Scientist: The target is molybdenum cofactor guanylyltransferase from Ekhidna.

Target sequence: MVLMGGQSSRMGTDKSALNYHGKPQVEYLFDLLRSKLPKSFVSVRKGQSVGFTDHVIEDSLDTKGPINGIISAMRAHPDKSWLVLAVDLPFVTEQTIDHLIKNRDQTALGTSLATQETGLPEPLIAIWEAHARPVLEEFHIEHDMRCPRKFMMNHEVHLAHPQDDQELYNANNPDEYEFAKSLIQ

Starting minibinder: QRKLGGIDADALTEEARRLYRKYPDRKSFFFEVEGKEIILDLYQGGWYLMVQDDEDNRALEVDLLQ

Structure prediction before any mutation:
Amino acid sequence: MVLMGGQSSRMGTDKSALNYHGKPQVEYLFDLLRSKLPKSFVSVRKGQSVGFTDHVIEDSLDTKGPINGIISAMRAHPDKSWLVLAVDLPFVTEQTIDHLIKNRDQTALGTSLATQETGLPEPLIAIWEAHARPVLEEFHIEHDMRCPRKFMMNHEVHLAHPQDDQELYNANNPDEYEFAKSLIQ
Amino acid sequence: QRKLGGIDADALTEEARRLYRKYPDRKSFFFEVEGKEIILDLYQGGWYLMVQDDEDNRALEVDLLQ
């Protein structure tokens, strides 16, 4: 599932529409996931659509942030596990996704990439297991927690390192966009 | 200057250091800056700042011993 995200105040535009690879970033990441998984979806705001697929998961909570999309997908398809990608990951490739899938631990609550430099989990380049849903819903609903990274830090998910930490680079402002674009194009 | 969740990283770091000096045995802190909820956690020997509603889903490593 690709997280559509919101309009970024720092980027001044919709990050999902940025073009690193010759198409909108959301479509690029969706096409990568379609090549590896039996079904792929875009996480969108309520009533939102995208032009390249009708496979969407609408936000079903009033919560801000990516936890809404993750819980909403788990609720819509309660027996499915989810490979989650944020759109602000310009250096994600087919090999990044293959490596994450290869290292999946289905017995854990999820499997996350983590940089070699810090070991910190990246919850929006990760697999979230179907059986994590009750734990994630308790975390959010009972304890008013909204940070998916905090969830993964507290719940000892399986961590895997990328081949190159650059694969986990986030682009969240115009300078970071131009930097990433200059290395890709 | 580096920012986290739209807040100056230096402002967050200064408040994190203040709280750590006051409660050095804690492994987790929750506090508010500029109307936003901030998490400061010890994780695998490092201290990390996060903003609960951060649209960018970032974390910032901080040195609390300075």

Colleague: All structures here are modelled, and the effects on binding are computed from them, not measured.

Scientist: The first trial is D41->V + R58->L, in the binder's second strand and a loop. What happens?

Colleague: Predicted binding is about the same, so the starting design remains the incumbent. Salt bridges to target K150 and E176 go, along with a hydrogen bond to target N170's backbone. Valine still rests against target M153, and leucine against N170 and N172, which may compensate.

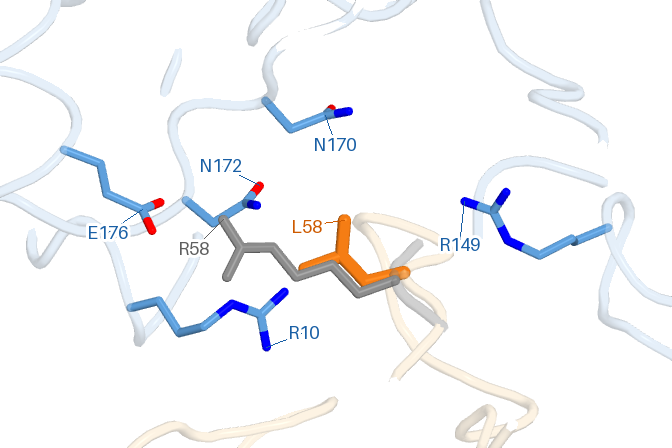
R58->L near target N170, N172 and E176, with the old side chain gray, the new one orange and target residues blue. Throughout, dashed lines are the polar contacts of just the one model drawn; the text goes by what most predictions agree on, which may be fewer bonds.

Scientist: What about Q44->R, in a binder loop?

Colleague: It is predicted to improve binding and is carried forward. Glutamine only grazes target T118 and G119, whereas arginine lies against G119, probably thanks to its longer reach.

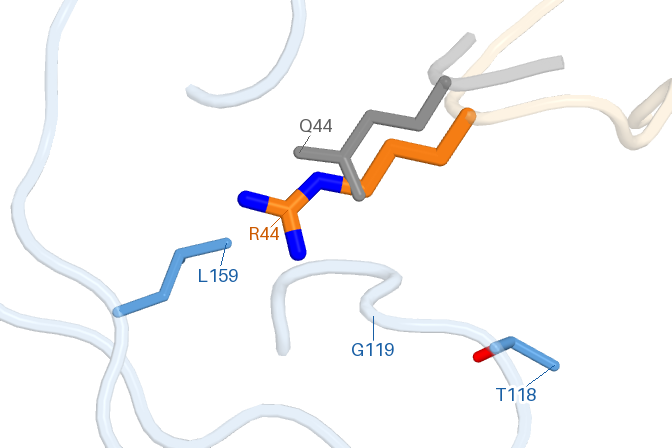
Q44->R beside target T118, G119 and L159.

Scientist: And the loop substitution N57->Y?

Colleague: That variant is predicted to bind worse than the incumbent. Both residues touch target P66 and L124 and hydrogen-bond through their backbone to R149. However, binder M50 loses target C147 and binder Q52 loses target M145, so accommodating the ring may disturb nearby packing.

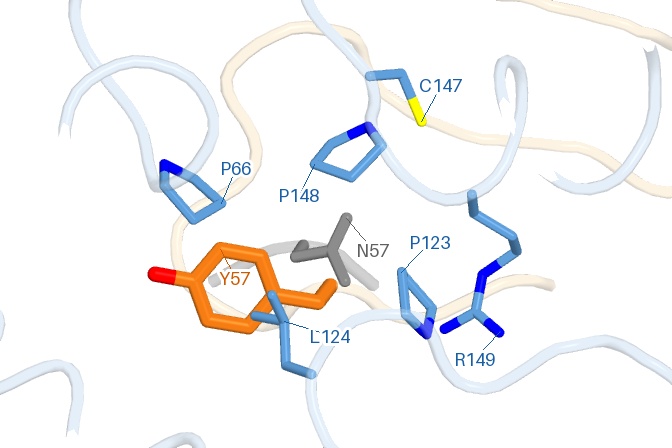
N57->Y among target P66, L124 and R149.

Scientist: How does Y43->F fare, on the second strand?

Colleague: Predicted binding hardly moves, and tyrosine stays. A hydrogen bond to the backbone of target G119 disappears, but the ring still meets L120, P121 and M153. That hydrophobic contact seems to matter more than the hydroxyl.

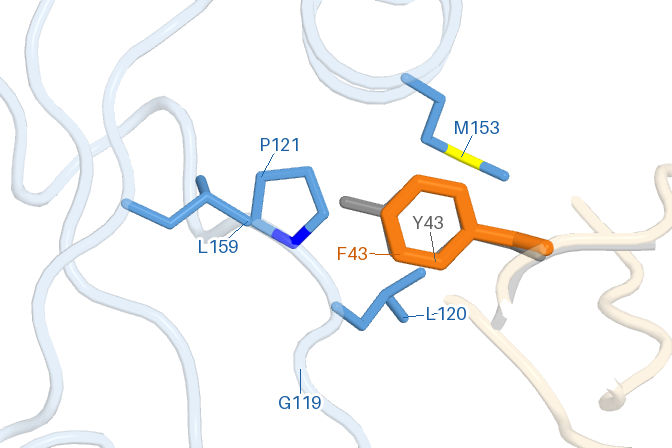
Y43->F with target G119, L120, P121 and M153.

Scientist: What comes of E37->D + A59->L, in the second strand and a loop?

Colleague: The pair is predicted to bind far worse. In the incumbent, E37 forms a salt bridge with target R146 and A59 sits against target R149; the variant cannot be placed reliably. Aspartate might fall short or leucine might crowd the site, but the trial cannot separate them.

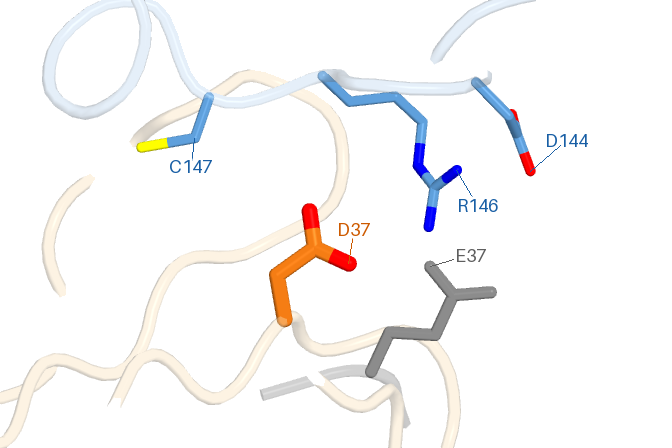
E37->D, overlaid on the earlier design's pose, near target D144, R146 and C147.

Scientist: And Q52->R, in the loop after the third strand?

Colleague: It is predicted to impair binding severely. Glutamine fits against target M145 and R146 and hydrogen-bonds to the R146 backbone. With arginine, no trustworthy arrangement emerges, perhaps because a longer, positive side chain is unwelcome beside that target arginine.

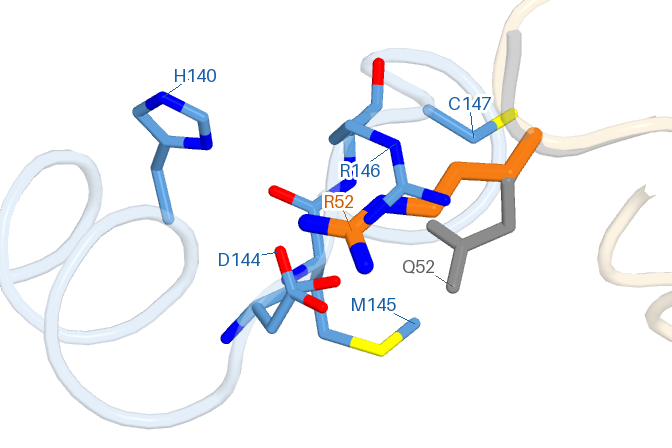
Q52->R, overlaid on the earlier design's pose, beside target M145, R146 and C147.

Scientist: What does R18->E do in the first helix?

Colleague: It leaves predicted binding essentially unchanged and is not kept. Neither residue makes lasting contact with the target, which probably explains why reversing the charge is tolerated.

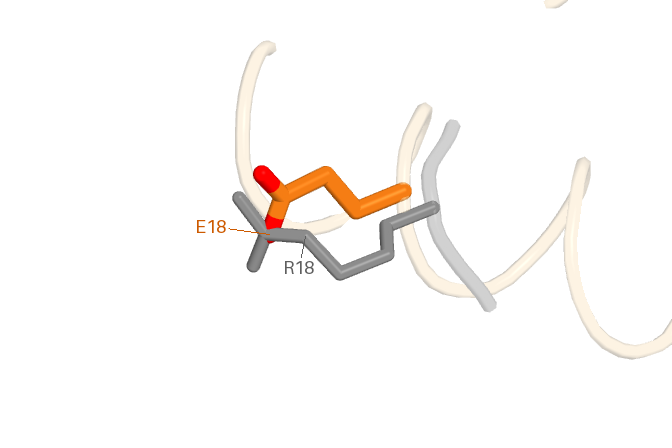
R18->E, with no target residue close enough to draw.

Scientist: How about I39->S, on the second strand?

Colleague: This design is predicted to bind worse. Serine still touches target K150, but offers less nonpolar surface to the lysine's hydrocarbon stem, a plausible cost. Binder Q52 also loses contact with target M145.

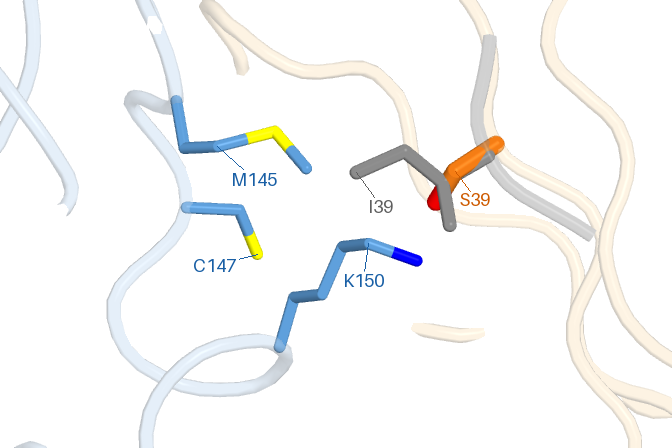
I39->S near target M145, C147 and K150.

Scientist: And G46->R, on the third strand?

Colleague: It is predicted to bind better, and joins R44 in the incumbent. Glycine has no stable contact, while arginine reaches target T118, apparently extending the edge of the interface.

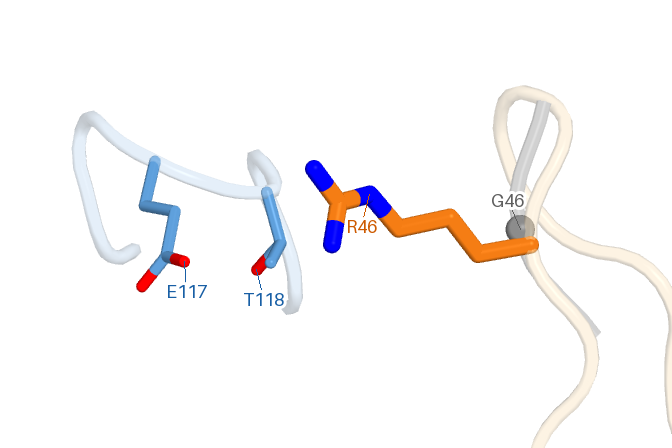
G46->R beside target E117 and T118.

Scientist: What happens with F30->I, on the first strand?

Colleague: The prediction is about level, so phenylalanine remains. Either side chain rests on target M145, suggesting that a hydrophobic group suffices without being aromatic.

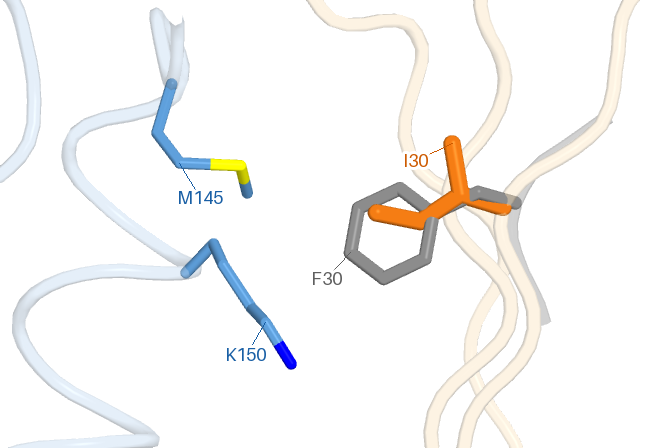
F30->I near target M145 and K150.

Scientist: And D56->L, in a binder loop?

Colleague: Binding is predicted to be much the same, and the incumbent stands. Leucine keeps contact with target N172 but gives up salt bridges to R10 and K15. It also removes a negative charge near target D88, which may offset that loss.

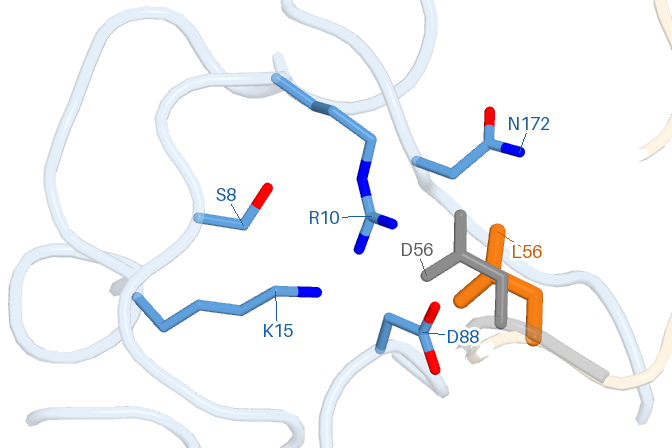
D56->L among target R10, K15, D88 and N172.

Scientist: What of the loop substitution K27->D?

Colleague: There is no appreciable predicted change, so lysine stays. Neither side chain engages the target consistently, so this charge reversal seems to have little to act on.

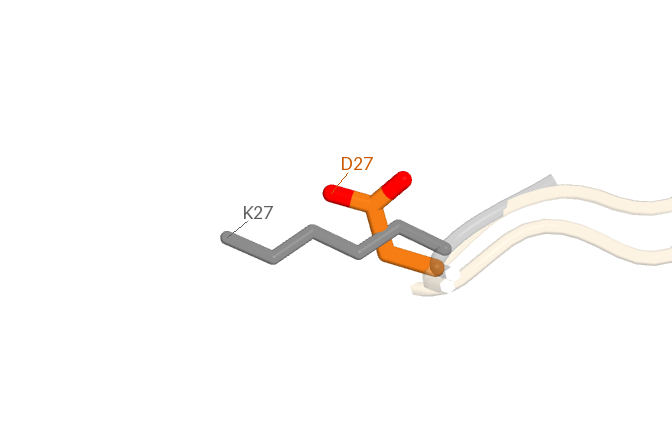
K27->D, with no target residue within drawing range.

Scientist: How does the loop pair Q52->Y + N57->Q do?

Colleague: It is predicted to impair binding greatly. Hydrogen bonds to target R146 and R149 survive, but tyrosine trades packing against target M145 and R146 for C147, and glutamine loses target P66 and L124. The binder shifts, breaking its E37 salt bridge to target R146 and its F30 contact with target M145. The larger residues may fit poorly, though neither can be blamed alone.

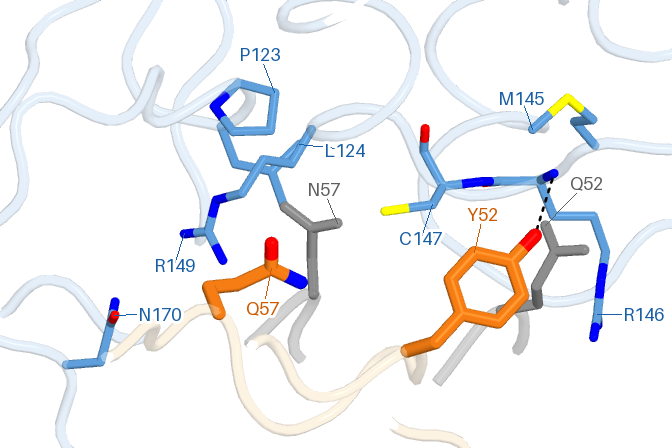
Q52->Y + N57->Q with target L124, M145, R146, C147 and R149.

Scientist: Back at binder position 56, what about D56->N?

Colleague: Predicted binding holds steady, and aspartate is retained. Asparagine hydrogen-bonds to target N172 in place of the salt bridges to R10 and K15. As with leucine, relief from repulsion by target D88 may balance the lost attraction.

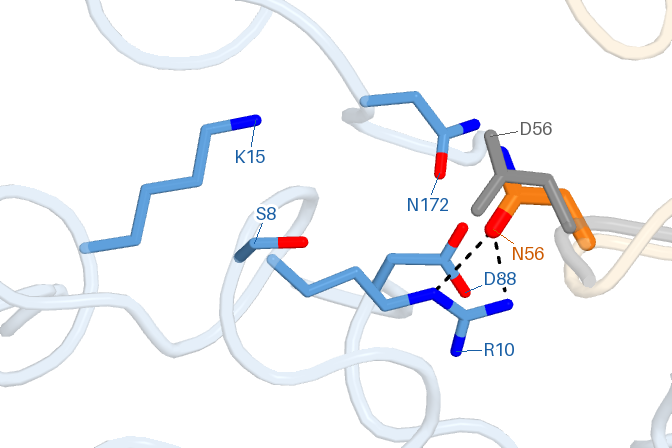
D56->N among target R10, K15, D88 and N172.

Scientist: And R46->S, on the third strand?

Colleague: Serine is predicted to impair binding. The contact with target T118 vanishes, as does a salt bridge between binder E55 and target R45. Like glycine, serine appears too short to reach the target.

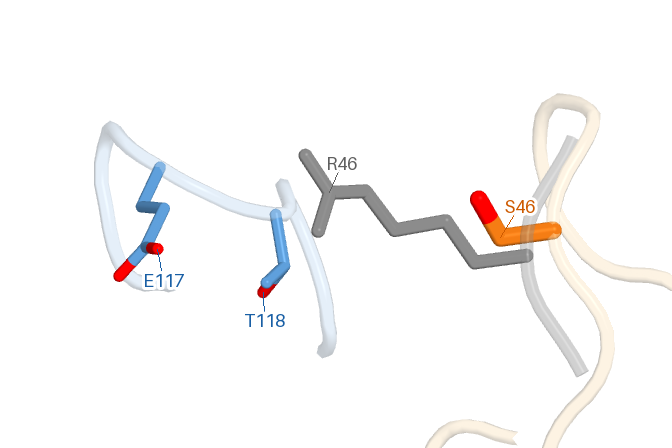
R46->S beside target E117 and T118.

Scientist: What does Q52->D + N57->P give in the loop?

Colleague: A design predicted to bind far worse. The local contacts do not explain it: aspartate adds a salt bridge to target R146 and hydrogen bonds to C147, while proline adds contact with target P148. Elsewhere, binder D53 loses its salt bridge to target R146, and the binder's own R46 leaves target T118. Competing acids or backbone strain from proline are possible causes.

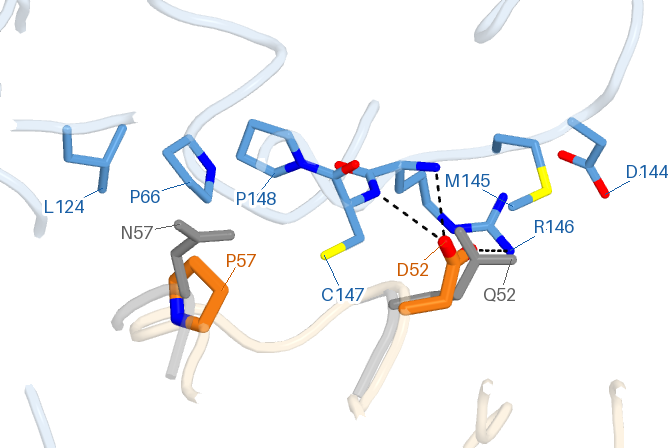
Q52->D + N57->P with target P66, L124, R146, C147 and P148.

Scientist: And Y43->F + A59->P, in the second strand and a loop?

Colleague: Together they are predicted to impair binding. The ring keeps its packing partners and adds target G119, while proline touches target L120 as well as R149. But binder R46, M50 and R58 lose their packing with target T118, C147 and N172, respectively. Since Y43->F alone is neutral on an earlier incumbent, suspicion falls on proline constraining the loop.

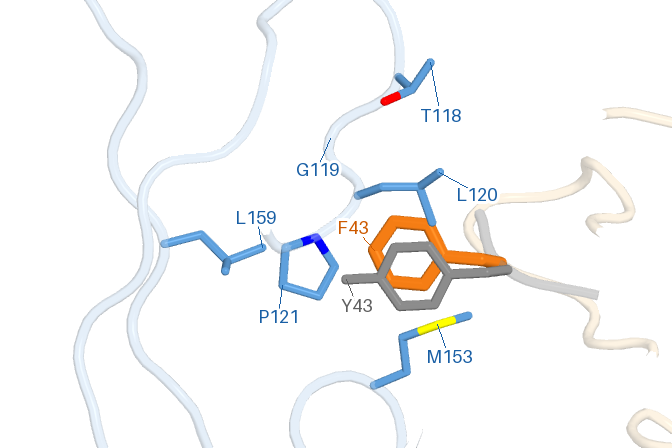
Y43->F near target G119, L120, P121 and M153.

Scientist: What about I7->V + V51->T, in a loop and the third strand?

Colleague: This pair is predicted to bind better and enters the incumbent. Position 7 has no regular target contact before or after, and threonine merely brushes target C147, so direct contacts explain little. Elsewhere, binder S28 gains a hydrogen bond to target K150, and binder Y43 one to target G119's backbone, though binder R46 loses target T118. The binder may settle differently, but neither substitution can take sole credit.

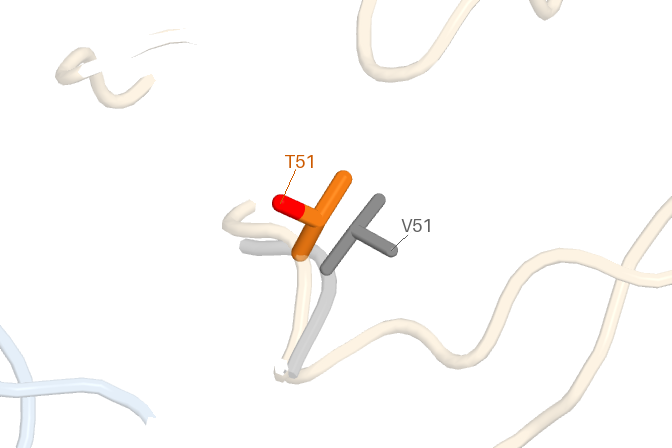
V51->T, with no target residue near enough to show.

Scientist: Which design is best overall?

Colleague: The one carrying I7->V + Q44->R + G46->R + V51->T. It is predicted to bind far better than the start, with a confidently modelled interface.

Final sequence: QRKLGGVDADALTEEARRLYRKYPDRKSFFFEVEGKEIILDLYRGRWYLMTQDDEDNRALEVDLLQ

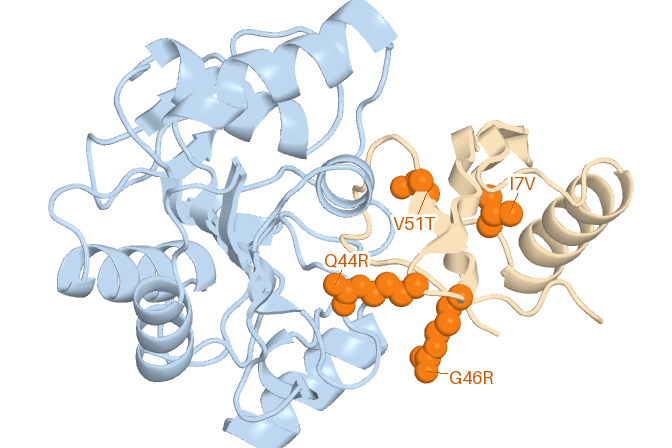
The whole final complex, with the target pale blue, the binder pale orange and side chains that differ from the start as orange spheres.

Scientist: So what does this target want from a binder?

Colleague: The predictions favor a sheet with substantial hydrophobic side chains: binder F30 against target M145, I39 against K150, Y43 and Y48 against L120, and M50 against C147, R149 and M153. Isoleucine serves at 30 and phenylalanine at 43, but serine at 39 is costly. Arginine is favored at binder positions 44 and 46, although neither holds a steady contact in the final model.

The loop after the third strand appears to need a close, largely polar fit. Binder Q52 hydrogen-bonds to the target backbone at R146 and C147, and binder N57 to target D88, R149 and N170. Binder acids meet the target's positive charges, E37 pairing with R146 and D41 with K150, though the charge at 56 is dispensable, and those at 41 and 58 can go together.

The predictions argue against arginine at binder position 52, tyrosine at 57, and either joint replacement tried there. They also favor keeping alanine at 59, with the caution that it is only ever changed alongside another substitution.